# Mutating a nanobody against Oligoflexus 5-formyltetrahydrofolate cyclo-ligase

Target, 5-formyltetrahydrofolate cyclo-ligase: MHKATLRKQLLQKRLAMPESEWCDKSQKLVQQLLTWMKGQTFDHYILYRSFRREPSLEQLAALLPVQATYYPRIQGQSMDFYSSSGAFVTNRFGLEEPEPHPAHQLLTFSPKTLLIIPALAYDHRCFRLGYGGGFFDRFLAHHKVTTLGVCFEAFLVNELPTEPHDHPVQSVSTDSRFLTAPP

Starting nanobody: QVQLQESGGGLVQAGGSLRLSCAASERISYFVAMGWFRQGPGKEREFAAAIAPFVSKTYYADSVKGRFTISRDNDKNTVYLQMNSLKPDDTAVYYCAALRRHVNIGNLDYSRAAYWGQGTQVTVSS

Here is the predicted structure of the unmutated complex.
């Protein structure tokens, strides 16, 4: 099955999710993340603002230090990251992005940086089906960070079509369980 | 659209008690936080108390600690403010607020993040 057809099918399925189910499963997913994060420390947290029924991380964000929490902003073919302490604006696609103030930009990346990555689907190898822009794959090609994929359990599939340059994440959390990529 | 309905305000003698209620049009567990702000005569609106329903954590302004207690009833989608040992300085319009999106409590952006009730008057006579 072509990736474009699969994206369309999965997005339709996710958008059909009732709001109460979306809220309840998002809360369960945040609880999984809090359990996984117990006993770990990170210097920086990169989250996302929910778009088209992605799991909501708003309750997680409320528990993290504002000055250590960052959000992506698309810049041409790349992503920059800005602190949650600044203002947000809505782009032409309806996605909330932080204002690009240089004083709020995250410039250094390490394994003490946690990057939480939403996708339409993950598979058991921790590969993702994204929206087709390739932004996370390009970022991960040049930076070593701790990666955690998130999706609802219904969007964890057995195996996704992959290409040679696709980059798996290190772990995936759903609203029901936690997976680590095979060695 | 979230709607918040306050009730329980009124006139009370100093040293008395009142209980404010804020009923929400949706499940309160979906909010990052719910709470109360107040605006006294000639004063700016100030934070009084809040609850983060997801983790059951409560927050109080120093001026009300030990006298006010915030609580919730998830089944009724309602947050309560029990106000004891009331003083004339507690006279204010009390506003319920609810946050769906994360903001730092110290950096709360009322225009972007909060849903607001219309307010209920509390008057404490000496």
């Amino acid at each position: 099955m072509h990736k474009a057809t699969l994206r369309k099918q999965l997005l339709q399925k996710r958008l059909a999710m009732p709001e109460s189910e979306w809220c309840d499963k998002s809360q369960k997913l945040v609880q999984q993340l809090l359990t996984w994060m117990k006993g770990q420390t990170f210097d920086h947290y990169i989250l996302y603002r929910s778009f088209r029924r992605e799991p909501s991380l708003e309750q997680l964000a409320a528990l993290l230090p504002v000055q250590a929490t960052y959000y992506p902003r698309i810049q041409g073919q790349s992503m920059d990251f800005y602190s949650s302490s600044g203002a947000f604006v809505t782009n032409r696609f309806g996605l909330e992005e932080p204002e690009p103030h240089p004083a709020h930009q995250l410039l250094t990346f390490s394994p003490k940086t946690l990057l939480i990555i939403p996708a339409l689907a993950y598979d058991h190898r921790c590969f993702r089906l994204g929206y087709g822009g390739g932004f996370f794959d390009r970022f991960l090609a040049h930076h070593k960070v701790t990666t955690l994929g998130v999706c609802f359990e219904a969007f964890l599939v057995n195996e996704l079509p992959t290409e040679p340059h696709d980059h798996p994440v290190q772990s995936v959390s759903t609203d029901s369980r936690f997976l680590t990529a095979p060695p | 659209q979230v709607q918040l309905q306050e009730s329980g305000g009124g006139l009370v003698q100093a040293g008395g008690s009142l209980r404010l209620s804020c009923a929400a049009s949706e499940r309160i567990s979906y909010f990052v936080a719910m709470g109360w702000f107040r605006q006294g005569p000639g004063k700016e609106r100030e934070f009084a108390a809040a609850i983060a329903p997801f983790v059951s954590k409560t927050y109080y302004a120093d001026s009300v600690k030990g006298r006010f207690t915030i609580s919730r009833d998830n089944d009724k989608n309602t947050v309560y403010l029990q106000m004891n040992s009331l003083k004339p300085d507690d006279t204010a319009v009390y506003y319920c607020a609810a946050l769906r999106r994360h903001v730092n409590i110290g950096n709360l952006d009322y225009s972007r993040a909060a849903y607001w009730g219309q307010g209920t008057q509390v008057t404490v006579s000496s």

All structures and binding effects here are computed predictions, not experimental measurements. Residues are numbered sequentially along each chain, without an antibody numbering scheme.

The site is mostly helical. It offers acidic residues (E19, D24, E58 and, on a strand, E96), the glutamines Q27 and Q59, and nonpolar surface at V30, A61, A62 and L63. The nanobody's CDR1 lies against target S20, C23, D24, Q27, E58 and Q59. CDR2 reaches target V30 and L63, while CDR3 meets target E19, E58, A61, A62 and E96.

Each round starts from the parent, meaning the best design so far, and is compared with it.

## Round 1: F54->S

F54->S in CDR2 is predicted to weaken binding greatly. The parent's phenylalanine rests against target Q27, V30 and Q59, whereas the variant cannot be placed reliably on the target. A small, polar serine probably cannot replace the ring's broad packing surface. F54 stays.

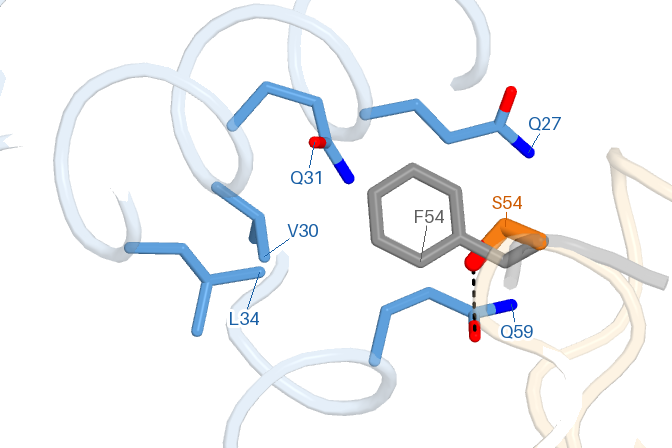
F54->S, with the old side chain in gray, the new one in orange, and target Q27, V30, Q31, L34 and Q59 in blue. In every panel, a dashed line is a polar contact in that particular model; the description keeps to bonds found in a majority of the models.

## Round 2: Y30->L and V32->I

With Y30->L and V32->I in CDR1, the nanobody is a far poorer predicted binder. In the parent, Y30 lies against target S20 and C23, and V32 against target E58. The variant has no trustworthy pose. Losing the ring or crowding position 32 could be responsible, but the effects cannot be separated. Both mutations are dropped.

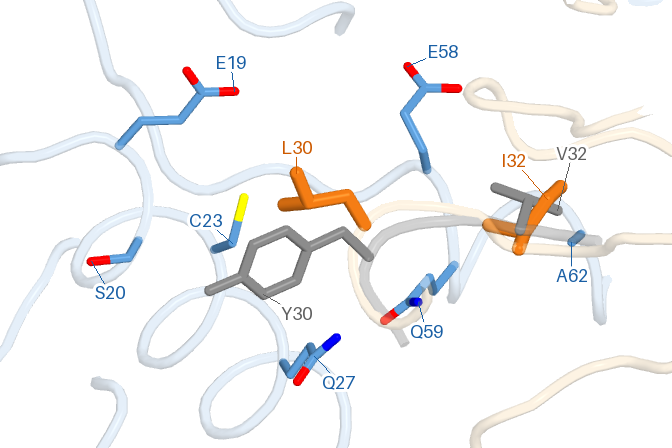
Y30->L and V32->I laid onto the parent's pose, near target S20, C23 and E58.

## Round 3: S29->Y

S29->Y in CDR1 makes predicted binding much weaker. The serine hydrogen bonds through its backbone to target Q27 and Q59, and no convincing complex emerges with tyrosine. A rigid ring may be hard to fit where the loop runs so close to the target. The parent keeps S29.

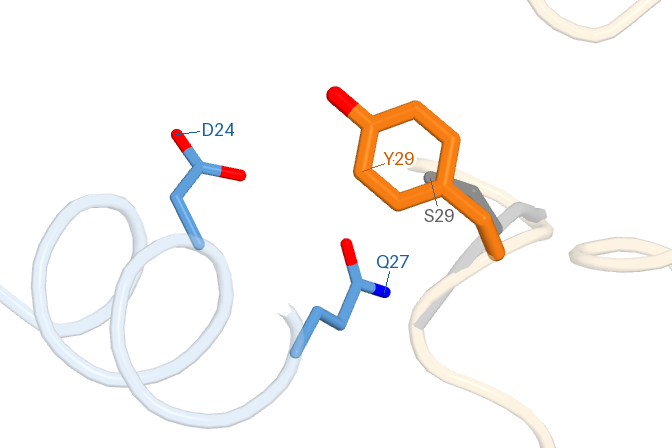
S29->Y laid onto the parent's pose, beside target D24 and Q27.

## Round 4: H102->G

H102->G in CDR3 leaves predicted binding about the same. Histidine makes a backbone hydrogen bond to target E58 and leans on target A61 and A62, while glycine only grazes E58 and A62. Since giving up those contacts costs so little, the histidine ring seems dispensable. The mutation is not kept.

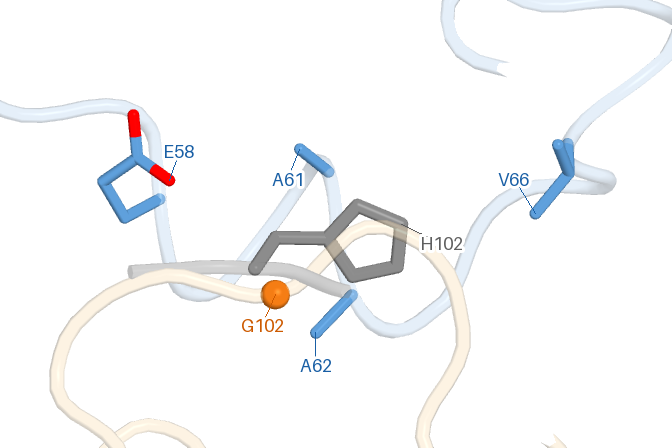
H102->G with target E58, A61, A62 and V66.

## Round 5: S29->R

The S29->R variant is predicted to bind about as tightly as the parent. Arginine preserves the backbone bonds to target Q27 and Q59, adds a salt bridge to target D24, and gains packing and another hydrogen bond with Q27. The cost of ordering and desolvating a long, charged side chain may cancel those gains. Its tolerance also suggests that tyrosine's problem is shape more than size. S29 remains.

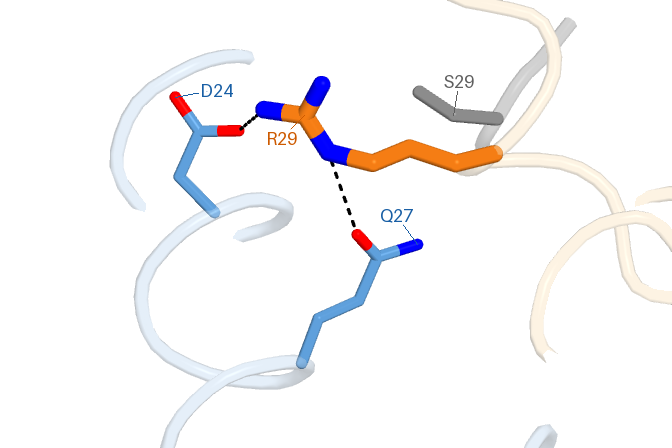
S29->R beside target D24 and Q27.

## Round 6: A52->L

A52->L in CDR2 is predicted to strengthen binding. Alanine makes no lasting contact with the target, but leucine just reaches target A62 and L63. The contact is light, yet the longer side chain plausibly helps shield this nonpolar patch from water. This variant becomes the parent.

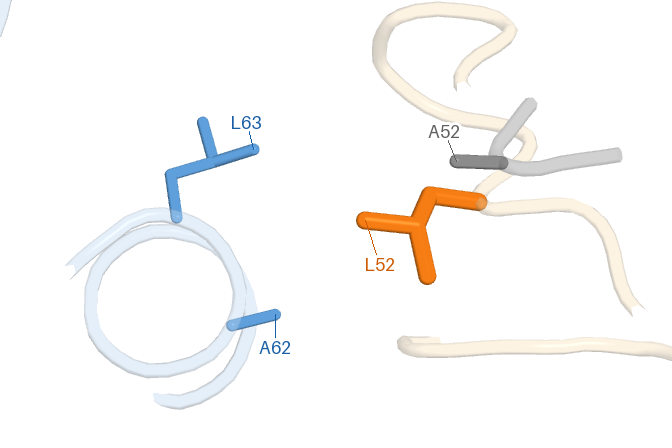
A52->L facing target A62 and L63.

## Round 7: I105->L

After I105->L in CDR3, predicted binding is essentially unchanged. Neither isomer holds a contact with the target, so moving the side chain's branch point apparently matters little. The parent retains I105.

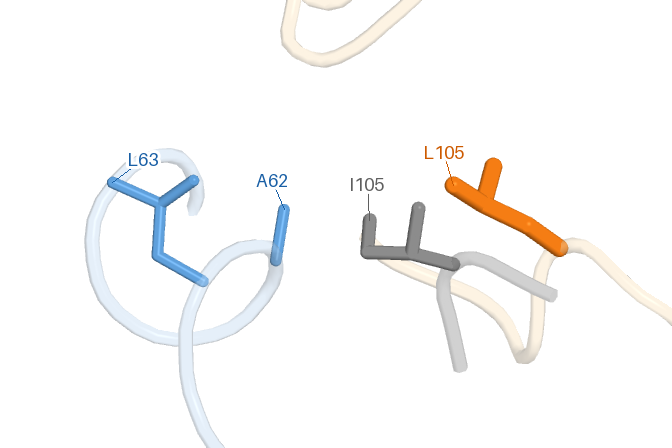
I105->L with target A62 and L63.

## Round 8: L52->V

L52->V gives a poorer predicted binder. Leucine brushes target A62 and L63, while valine keeps only a faint contact with L63. Both side chains are hydrophobic, so valine's shorter reach is the likely cause. L52 is retained.

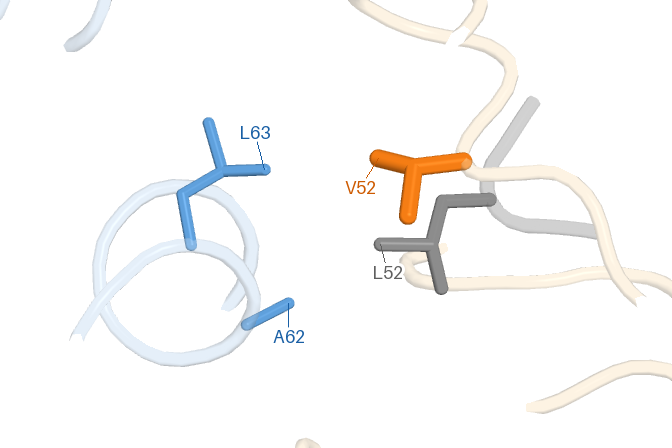
L52->V next to target A62 and L63.

## Round 9: N104->I

N104->I in CDR3 has little effect on predicted binding. Asparagine skims target V66, and isoleucine finds no consistent contact. Added hydrophobicity presumably offers little unless it settles against the target. The parent is unchanged.

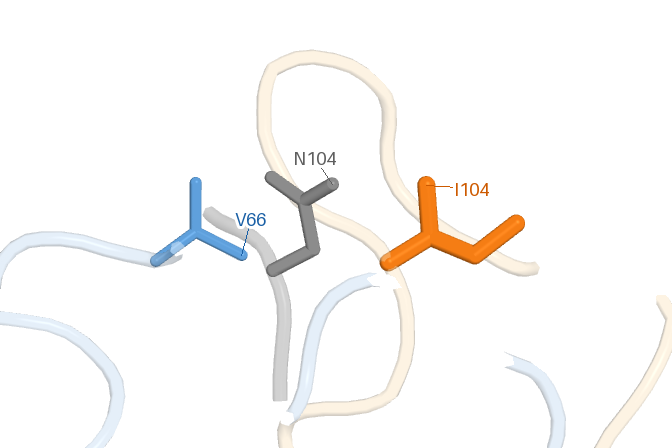
N104->I near target V66.

## Round 10: R27->H

With R27->H in CDR1, the nanobody is predicted to bind more weakly. Arginine forms a salt bridge with target D24, and histidine leaves no stable contact in its place. Being shorter and mostly uncharged at neutral pH, histidine is probably a poor partner for that carboxylate. R27 stays.

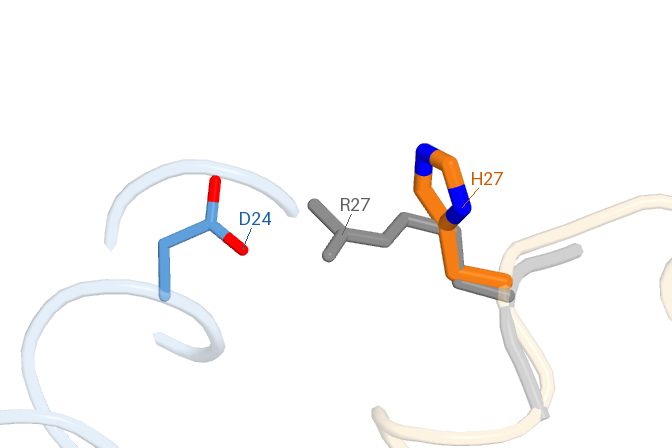
R27->H opposite target D24.

## Round 11: V32->D and R101->S

Together, V32->D in CDR1 and R101->S in CDR3 are predicted to weaken binding sharply. In the parent, both residues press against target E58. Binder R101 also lies against target E96 and forms a salt bridge with it, despite the positive target R49 nearby.

The variant has no dependable pose. Putting a negative charge beside target E58 while removing a positive one looks unfavorable, though neither mutation is tested alone. Both are discarded.

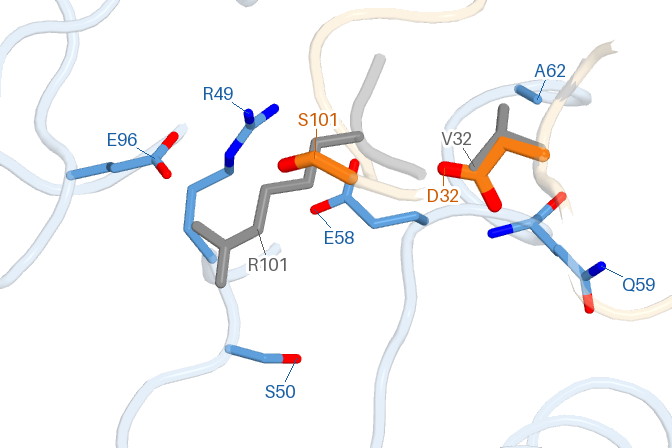
V32->D and R101->S laid onto the parent's pose, near target R49, E58 and E96.

## Round 12: R100->K and H102->A

R100->K and H102->A in CDR3 yield a better predicted binder. Lysine maintains the salt bridge with target E19. Alanine keeps the backbone hydrogen bond to target E58 and nestles against target A61 and A62, packing that histidine has in the starting design but lacks in this parent.

A methyl group may suit that spot, where glycine has no side chain to offer, but the gain cannot be assigned to either mutation. Both are carried forward.

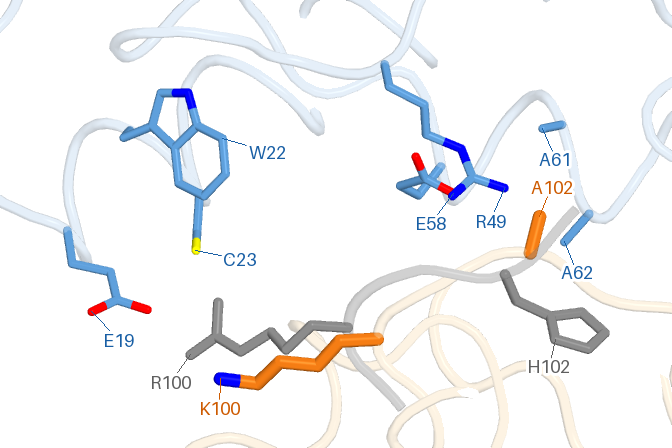
R100->K and H102->A with target residues including E19, E58, A61 and A62.

## Round 13: F31->L and L99->T

With F31->L in CDR1 and L99->T in CDR3, predicted binding is stronger. Binder position 31 keeps its backbone hydrogen bond to target Q59, and position 99 has no persistent target contact before or after. The contacts do not explain the gain, and neither mutation is isolated. Both enter the parent.

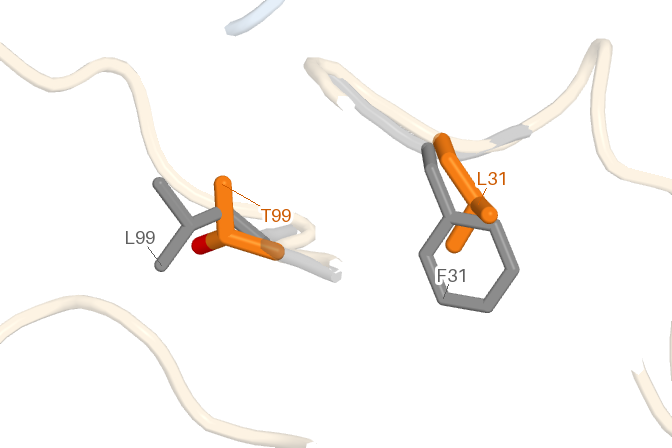
F31->L and L99->T, with no target residue close enough to be drawn.

## Round 14: A33->T

A33->T in CDR1 produces a comparable predicted binder. Neither residue engages the target steadily. Elsewhere, binder R101 gains packing against target E58, while binder K100 loses its salt bridge to target E19, and these shifts may offset each other. A33 is kept.

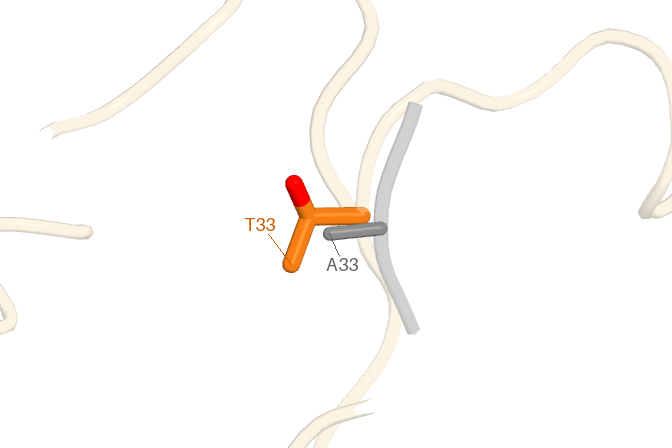
A33->T, with no target residue near enough to show.

## Round 15: L52->V

L52->V, now made in the current parent, is predicted to weaken binding. Leucine here sits firmly against target L63, which valine hardly reaches. Agreement with round 8 supports the idea that this position needs length. The parent keeps leucine.

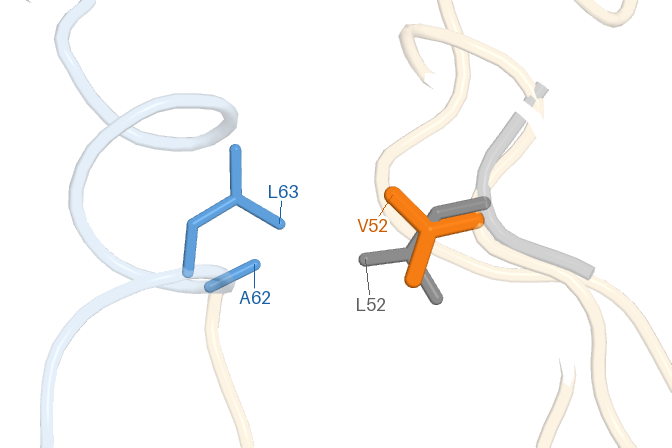
L52->V beside target A62 and L63.

## Round 16: I28->T and L52->A

The variant carrying I28->T in CDR1 and L52->A in CDR2 is predicted to bind more weakly. Position 28 has no regular target contact either way. Alanine at 52 gives up the packing against target L63, although binder F54 picks up contact there. Rounds 6, 8 and 15 point to the lost leucine, but I28->T may contribute. Neither mutation is kept.

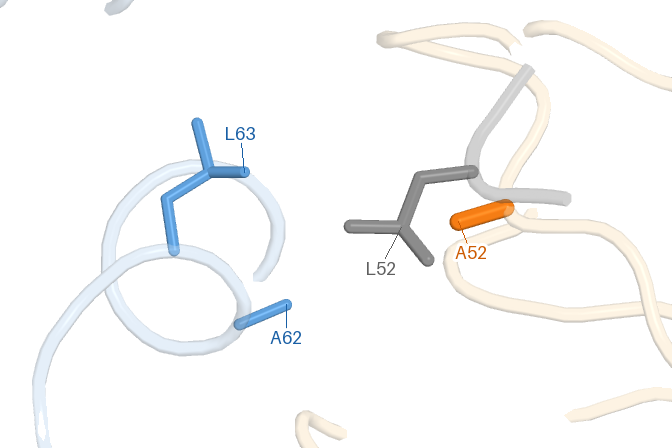
L52->A with target A62 and L63.

## The final design

The best design is the parent from round 13, carrying F31->L, A52->L, L99->T, R100->K and H102->A. It is predicted to bind far more tightly than the starting nanobody, and its interface is modelled with confidence.

Final nanobody: QVQLQESGGGLVQAGGSLRLSCAASERISYLVAMGWFRQGPGKEREFAAAILPFVSKTYYADSVKGRFTISRDNDKNTVYLQMNSLKPDDTAVYYCAATKRAVNIGNLDYSRAAYWGQGTQVTVSS

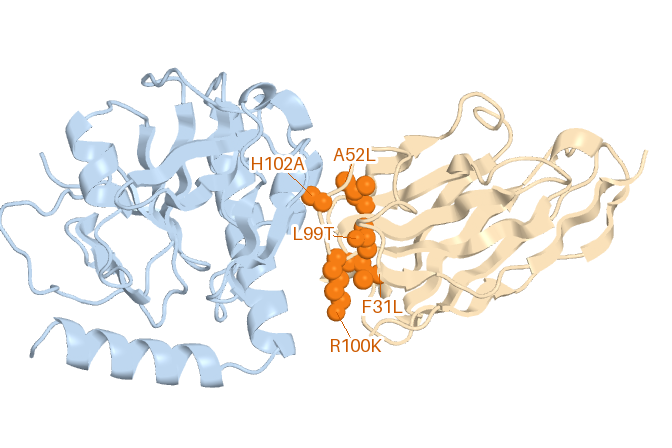
The final complex, with the target in pale blue, the nanobody in pale orange, and side chains that differ from the start as orange spheres.

## What this target wants from a binder

The predictions favor substantial nonpolar side chains in CDR2. Binder F54 covers target Q27, V30, Q31 and Q59, while binder L52 and V55 meet target L63. Leucine at 52 is the best-supported gain, outperforming both alanine and valine.

They also favor positive charges facing the target's acids. Binder R27 pairs with target D24, binder K100 with target E19, and binder R101 with target E58 and E96. Binder R112 hydrogen bonds to the backbone of target S84 and G86, although it and R101 both sit near the like charge of target R49. An extra salt bridge is no guarantee, as S29->R shows.

Where the loops run close to the target, binder S29 and L31 make backbone hydrogen bonds to its glutamines. Binder Y30 lies against target C23 and D24, and binder V32 against target E58. At binder position 102, alanine is enough to keep the backbone bond to target E58 and fit against A61 and A62.

The predictions argue against serine at binder position 54, tyrosine at 29, histidine at 27 and shorter side chains at 52. They also disfavor Y30->L with V32->I, and V32->D with R101->S, each judged only as a pair. The mutations tried at 33, 104 and 105 make little predicted difference.